# Mutating a nanobody against Cas2

The target was the CRISPR-associated endoribonuclease Cas2.

Target sequence: MYVIVCYDIEVERVAKALKICRKYLNWVQNSVFEGQITRGNLERLKHELSKIVKDSDSIRFYIFQSEDVFELEILGQDKCMNDLII

Starting nanobody, numbered sequentially along the chain: QVQLVESGGALVQPGGSLRLSCAASGFISNIVLMRWYRQAPGKEREWVAAILVEIGITTYEDSVKGRFTISRDDARNTVYLQMNSLKPEDTAVYYCAADTRVGSGTKYRVEKDDHWGQGTQVTVSS

In silico complex, binder last:
């Protein structure tokens, strides 16, 4: 299956999130990873990230399993990278 | 309930440029992915481009890669298709479509192409 992971994690923990994601997926841009992954490895990835994510964080998984349907799974808040208002 | 309205279709010369718009309204926060399709007379509808709207990741059909650019203006809830170096074979009705999420909690099913616009005609001719 193909997966895109997008996260918004506080700076104290973001380096850990990056180290976890790069074990399973390819870096695309700041806080975005993607690639082919097995179901077993996707569950390991989710498990490792769940150990560091807090209620203030947001992790989105876009999981492409079929041509007609894909899944969106969220850890933490229902948001992704936000544009800065500045 | 999501509504999509395309605009910007026109007659243009070969080598010209055109920008199509797809304005979204209704429950737009449920939109996960937006796509452009086109259908030439007597041909099957074909996918052209897609954008994962929350993070701006784009993909393109090979024949338009480098000539077409899909983008989103979050302030206007509008997706664009910038078409450059237009060719007669780009002549088609262009449709936008949206994939919307259904569910609750932390897991959502996303339905492919479950909302469509009416289409806008692009004609590339001398």
């Amino acid at each position: 299956m193909y997966v895109i992971v997008c996260y918004d994690i506080e700076v104290e923990r973001v380096a850990k999130a990056l180290k976890i994601c790069r074990k399973y997926l390819n870096w695309v841009q700041n806080s975005v990873f993607e690639g082919q992954i097995t179901r077993g490895n996707l569950e390991r990835l989710k498990h490792e990230l769940s150990k560091i994510v807090k209620d203030s964080d947001s992790i989105r998984f876009y999981i492409f399993q079929s041509e007609d349907v894909f899944e969106l799974e969220i850890l933490g808040q229902d948001k992704c990278m936000n544009d800065l208002i500045i | 309930q999501v509504q999509l309205v395309e605009s910007g279709g026109a007659l243009v010369q070969p080598g010209g440029s055109l920008r199509l718009s797809c304005a979204a309204s209704g429950f737009i926060s449920n939109i996960v992915l937006m796509r452009w399709y086109r259908q030439a007379p007597g041909k099957e509808r074909e996918w052209v481009a897609a954008i994962l709207v929350e993070i701006g990741i784009t993909t393109y059909e090979d024949s338009v890669k480098g000539r077409f650019t899909i983008s989103r203006d979050d302030a206007r809830n509008t997706v664009y298709l910038q078409m450059n170096s237009l060719k007669p074979e780009d002549t088609a009705v262009y449709y936008c479509a949206a994939d919307t999420r259904v569910g609750s909690g932390t897991k959502y099913r996303v339905e492919k192409d479950d909302h469509w616009g009416q289409g806008t005609q692009v004609t590339v001719s001398s």

All structures and binding changes were computed rather than measured, reflecting how a structure prediction model judged each variant's interface.

## Trial 1: I55H

After I55H, the binder showed a predicted loss in affinity relative to the starting design. Ile55, in the binder's CDR2 loop, had rested against target Cys6 and Val32, whereas the histidine variant could not be placed reliably. A polar ring may have been a poor match for that small nonpolar patch. The starting design remained the current lead.

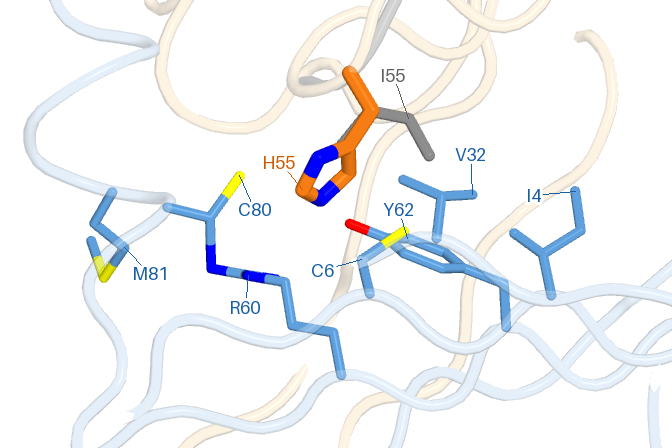
I55H near target Cys6, Val32, Arg60 and Tyr62, with the old side chain in gray, the new one in orange and target residues in blue. The close-ups each come from a single predicted structure, whose polar contacts are dashed; the text follows the consensus of the predictions, so the two can differ.

## Trial 2: I57V

With I57V, the nanobody was predicted to bind about as before. Ile57 in CDR2 had leaned on target Ile4, while valine, one carbon shorter, only grazed target Val32 and Glu34. This suggested that isoleucine's contact had contributed little. The mutation was not kept.

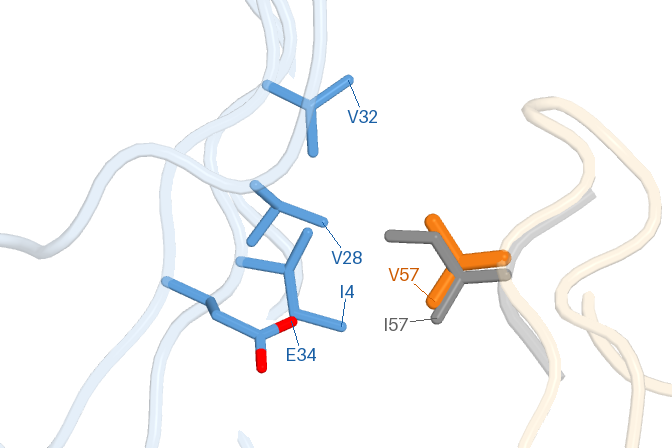
I57V beside target Ile4, Val28, Val32 and Glu34.

## Trial 3: I57Y

In the prediction, I57Y appeared to boost binding. Tyrosine preserved the contact with target Ile4 and also reached target Glu34, lying against it and forming a hydrogen bond. It probably suited this mixed surface because its ring can cover a hydrophobic side chain while its hydroxyl meets a carboxylate. This variant became the current lead.

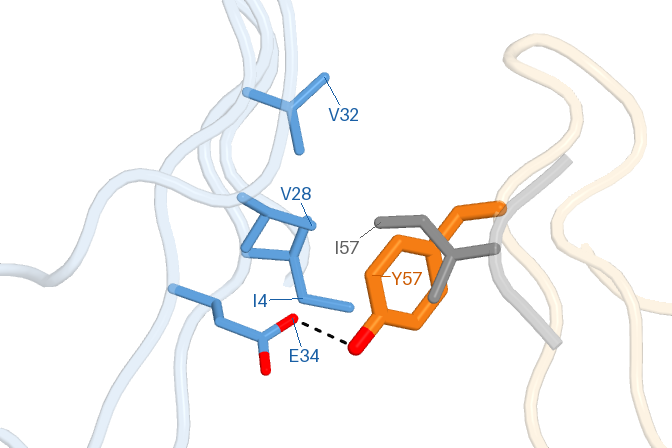
I57Y beside target Ile4, Val28, Val32 and Glu34.

## Trial 4: I55M

Given I55M, the model expected diminished binding. Methionine still met target Cys6 and extended to Arg60, but the binder shifted. Its Tyr57 gained contacts with target Val28, Gln29 and Val32, while its Glu54 lost a hydrogen bond to target Tyr62. Binder Leu33 and Val110 also parted from target Phe70 and Glu71, respectively. The longer side chain may have cost more elsewhere than it gained locally, and it was dropped.

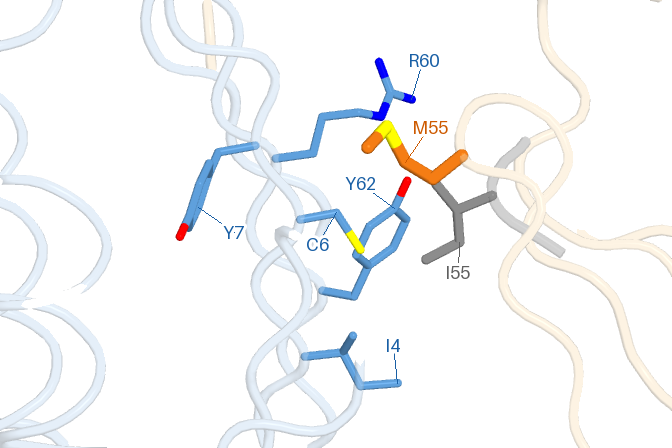
I55M among target Ile4, Cys6, Arg60 and Tyr62.

## Trial 5: Y108R

Y108R left the binder's predicted hold looser than that of the current lead. Like tyrosine, arginine at this CDR3 position lay against target Leu72 and shared a backbone hydrogen bond with it. It added a salt bridge to target Asp78 but also approached the positive target Arg60, and several contacts changed elsewhere. Repulsion, or loss of the aromatic ring, may have outweighed the new ion pair. The binder kept Tyr108.

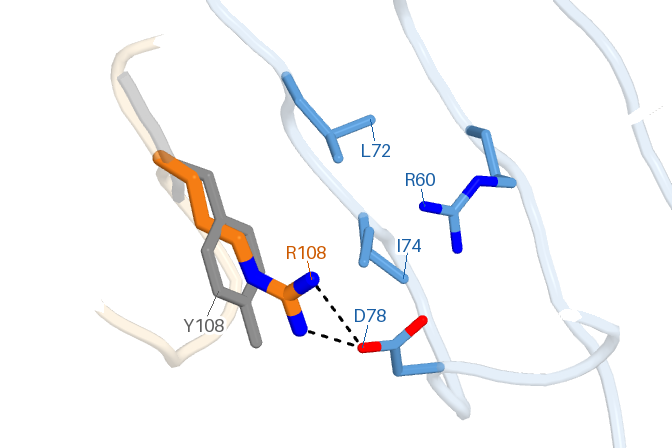
Y108R with target Arg60, Leu72, Ile74 and Asp78.

## Trial 6: L33I

The computed effect of L33I on binding was unfavorable. Leu33 in CDR1 had touched target Phe70, and isoleucine reached both Phe64 and Phe70. However, the binder moved, gaining some contacts but losing the hydrogen bond from its Glu54 to target Tyr62 and the contact of its Val110 with target Glu71. Branching closer to the backbone may have altered how the binder sat. The current lead stood.

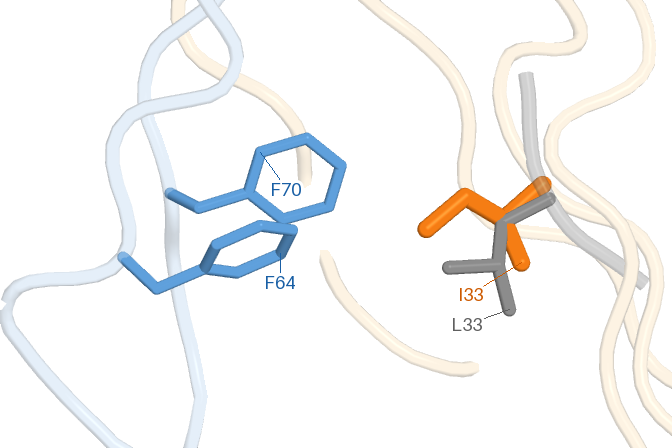
L33I next to target Phe64 and Phe70.

## Trial 7: Y108V

After Y108V, modelled affinity fell below that of the current lead. Valine retained both the packing and the backbone hydrogen bond with target Leu72. Elsewhere, binder Thr106 and Lys112 gained contacts and Val110 lost its touch on target Glu71, none of which clearly explained the decline. Since arginine had also fared worse, tyrosine's broad ring may have mattered, and it stayed.

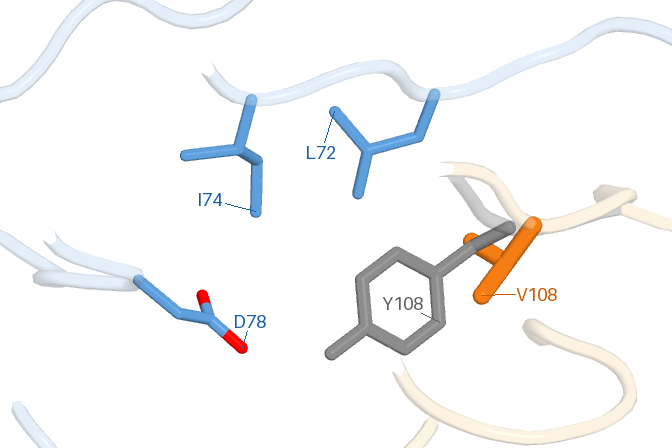
Y108V with target Leu72, Ile74 and Asp78.

## Trial 8: L33I/K112V

With L33I/K112V, the nanobody was predicted to bind more avidly. Binder Ile33 again reached target Phe64 as well as Phe70. In CDR3, Lys112 had formed a salt bridge with target Asp68 and a hydrogen bond to the backbone of Glu67. Valine instead nestled along target Glu67, Asp68, Val69 and Phe70, making a backbone-to-backbone hydrogen bond with Asp68.

The binder resettled, bringing its Leu52 onto target Ile4 and its Tyr57 onto target Val28 and Gln29. Tyr57 no longer packed against target Glu34, and binder Glu54 lost its bonds to target Arg60 and Tyr62.

Because L33I alone had set back the same lead, K112V made the difference, at least alongside Ile33. Valine favors an extended backbone, and close packing with backbone pairing was perhaps worth more than a flexible lysine's salt bridge. Both mutations were carried forward.

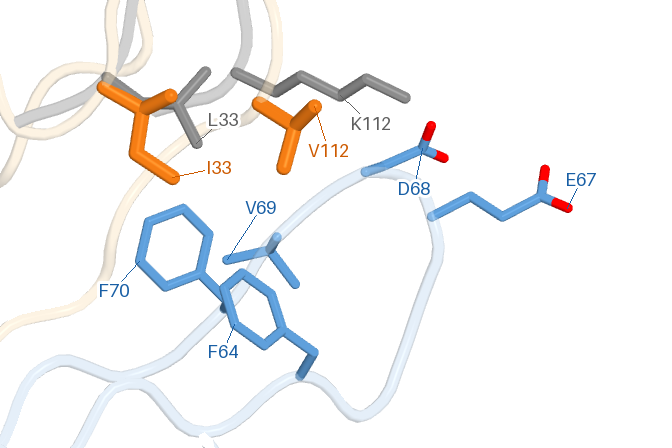
L33I/K112V with target Phe64, Glu67, Asp68, Val69 and Phe70.

## Trial 9: V102T

V102T appeared to strengthen predicted binding. Neither valine nor threonine at this CDR3 position touched the target consistently, so its contacts did not explain the gain. Replacing a methyl group with a hydroxyl might have suited the loop's shape or its exposure to water. Thr102 joined the current lead.

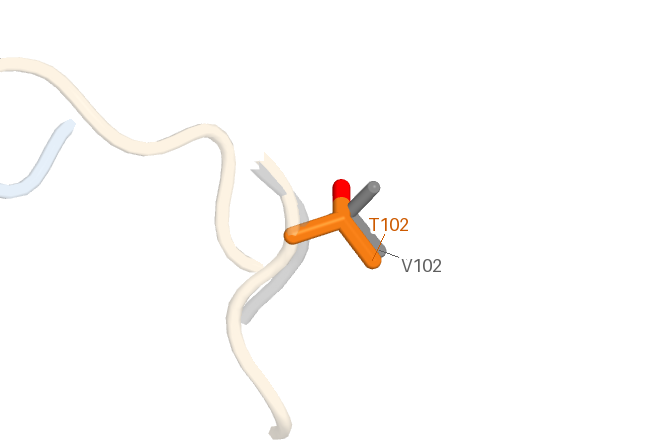
V102T, with no target residue near enough to be drawn.

## Trial 10: E54Q/R101L

Given E54Q/R101L, the model expected greatly diminished binding. In the current lead, Glu54 of CDR2 again had its salt bridge to target Arg60 and hydrogen bond to Tyr62, and it touched target Cys80. Arg101 of CDR3 paired with target Asp78, despite lying near Arg60. With both charges removed, no dependable arrangement emerged. Lost charge pairing was a plausible cause, though the mutations could not be judged separately. Both were discarded.

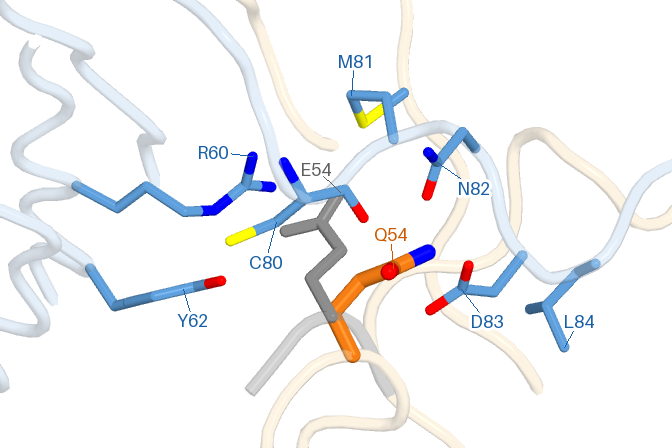
E54Q near target Arg60, Tyr62 and Cys80.

## Trial 11: I55M

I55M, now made on the updated lead, left the modelled hold far looser. Isoleucine had contacted target Cys6, but the binder repositioned and methionine found no lasting partner. The penalty exceeded that in trial 4, suggesting that a mutation's cost depended on the surrounding sequence. The binder retained Ile55.

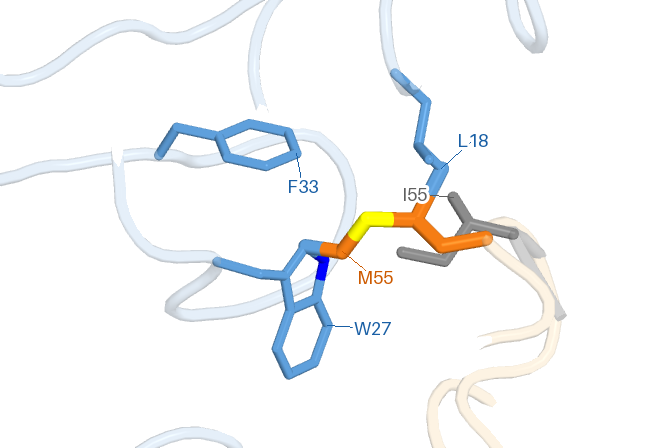
I55M, with the old binder laid onto the new pose, near target Leu18, Trp27 and Phe33.

## Trial 12: I55Y/Y108N

The predicted effect of I55Y/Y108N was strongly unfavorable. Binder Ile55 had met target Cys6, and binder Tyr108 had covered target Leu72 and Ile74. The variant's placement was too uncertain to show new contacts. Crowding at the first site and lost hydrophobic surface at the second were both possible, and each position had already responded poorly to single mutations. Neither change was kept.

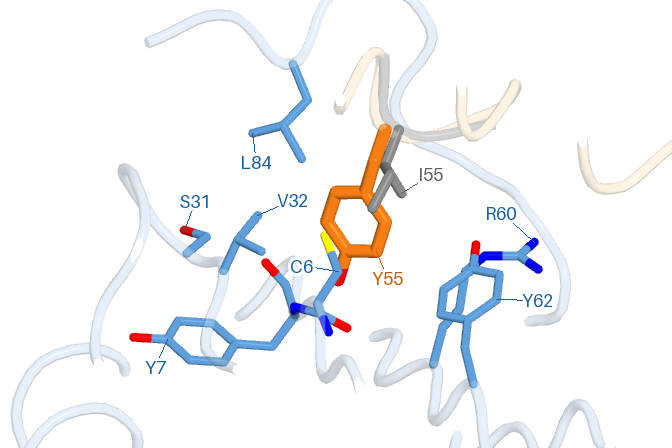
I55Y, laid onto the earlier design's pose, near target Cys6, Val32, Arg60 and Tyr62.

## Trial 13: I33L/Y57I

After I33L/Y57I, which restored two starting residues, the binder showed a large loss in predicted affinity. Its Leu33 kept target Phe70 but gave up Phe64. Its Tyr57 had spanned target Ile4, Val28, Gln29 and Val32 and hydrogen-bonded to Glu34, whereas isoleucine merely brushed Ile4 and Val32. The binder also moved, and its Glu54 lost packing against target Arg60. The result agreed with trial 3, although it could not be assigned to position 57 alone. The current lead was unchanged.

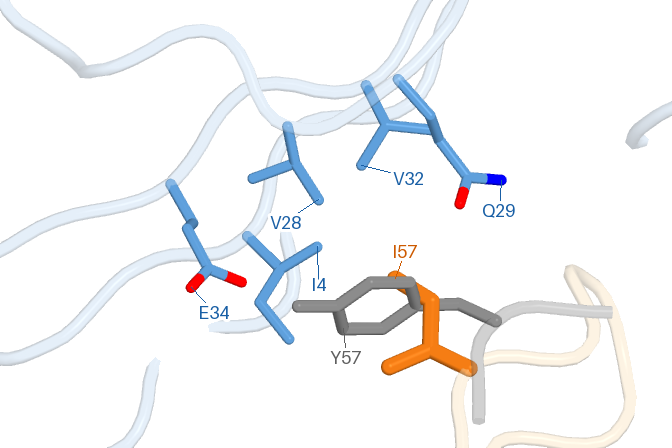
Y57I with target Ile4, Val28, Gln29, Val32 and Glu34.

## Trial 14: E111R

With E111R, the nanobody was expected to bind much as before. Glu111 in CDR3 had only skimmed target Asp68 and Val69, and arginine made only glancing contact with Asp68. Reversing a negative charge near an aspartate might seem attractive, but no salt bridge formed. The mutation was not adopted.

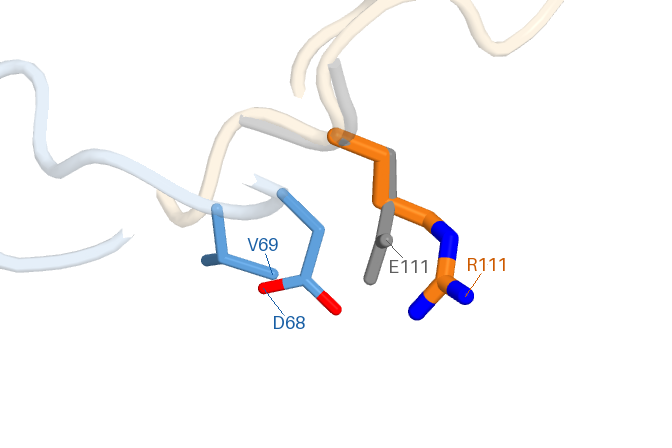
E111R beside target Asp68 and Val69.

## Trial 15: R101V/T106W

In the model, R101V/T106W appeared to compromise binding severely. Within CDR3, Arg101 had bridged to target Asp78, and Thr106 had shared a backbone hydrogen bond with target Ile74. The variant yielded no trustworthy complex. The missing charge, or a bulky tryptophan disturbing the backbone pairing, could have been responsible. Neither was tested alone, and neither was kept.

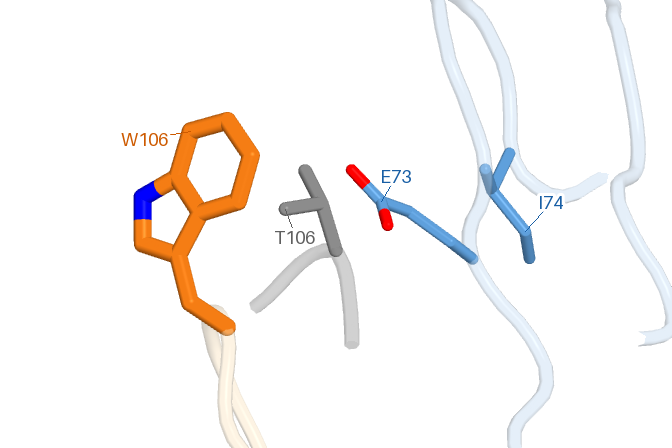
T106W, laid onto the earlier design's pose, beside target Glu73 and Ile74.

## Trial 16: E111K

Given E111K, the model expected essentially unaltered binding. Lysine, like the glutamate it replaced, made only faint contact with target Asp68 and Val69. Together with the arginine result, this suggested that the side chain at binder position 111 contributed little, whatever its charge. The current lead kept Glu111.

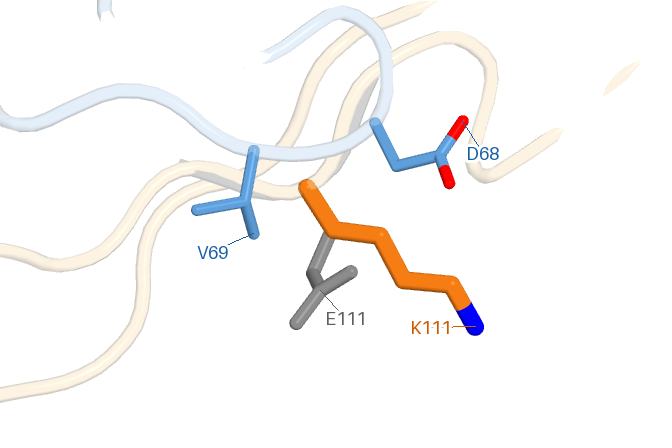
E111K beside target Asp68 and Val69.

## Trial 17: E54M/I55L

E54M/I55L left the predicted hold much looser than that of the current lead. Binder Glu54 had engaged target Arg60, Tyr62 and Cys80, with neighboring Ile55 against target Cys6. The variant could not be positioned with confidence. Methionine cannot replace a salt bridge, and leucine branches differently from isoleucine, so either mutation might have unsettled CDR2. Both were dropped.

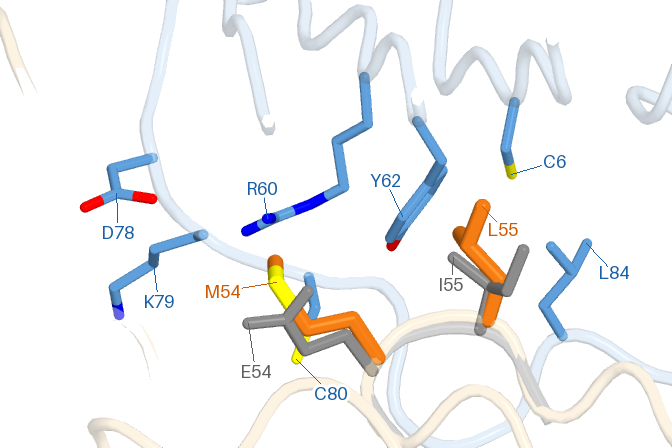
E54M/I55L, laid onto the earlier design's pose, near target Cys6, Arg60, Tyr62 and Cys80.

## Trial 18: I33Y/V110T

The computed effect of I33Y/V110T on binding was highly unfavorable. Binder Ile33 had sat against target Phe64 and Phe70, while Val110 of CDR3 had touched Phe70 and paired with its backbone. No convincing binding geometry was found for the variant. Tyrosine may have crowded this hydrophobic cluster, or threonine may have brought an unsatisfied hydroxyl into it. The current lead stood.

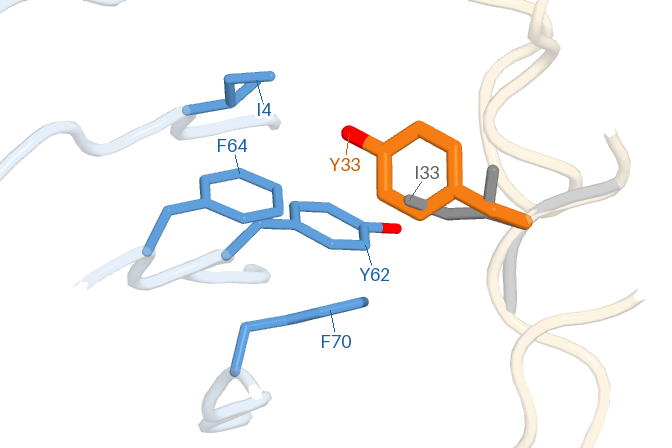
I33Y, laid onto the earlier design's pose, among target Ile4, Tyr62, Phe64 and Phe70.

## The final design: L33I/I57Y/V102T/K112V

The best design overall was the lead established in trial 9. Its predicted binding was far better than that of the starting nanobody, although the modelled interface carried only moderate confidence.

Final sequence: QVQLVESGGALVQPGGSLRLSCAASGFISNIVIMRWYRQAPGKEREWVAAILVEIGYTTYEDSVKGRFTISRDDARNTVYLQMNSLKPEDTAVYYCAADTRTGSGTKYRVEVDDHWGQGTQVTVSS

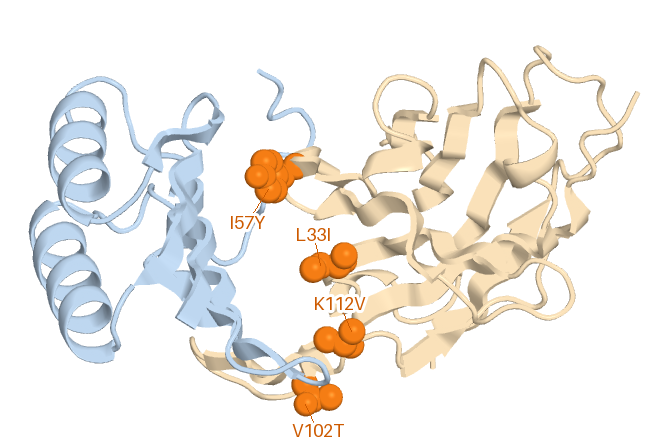
The whole final complex, with the target in pale blue, the binder in pale orange and the side chains changed by L33I/I57Y/V102T/K112V as orange spheres.

## What Cas2 wanted from a binder

The predictions favored a CDR3 running alongside the target like an added strand, with binder Thr106, Tyr108, Val110 and Val112 making backbone hydrogen bonds to target Ile74, Leu72, Phe70 and Asp68, respectively. Side chains mattered too: tyrosine outperformed arginine and valine at 108, and valine outperformed lysine at 112 when Ile33 was present. Compact hydrophobic residues at binder positions 32, 33, 110 and 112 gathered around target Phe70.

In CDR2, the predictions favored isoleucine at 55 against target Cys6, and tyrosine at 57 to cover the patch around target Ile4 while hydrogen-bonding to Glu34. Binder Glu54 and Arg101 complemented target Arg60 and Asp78 and seemed worth preserving, although they were only replaced in double mutants, and trial 8 improved without Glu54's salt bridge.

The predictions argued against replacing binder Ile55 or Tyr108 and, less certainly, against adding bulk or polarity around target Phe70. Charge reversal at binder position 111 offered nothing. Extra local contacts did not guarantee better predicted binding, so each mutation had to be judged across the whole interface.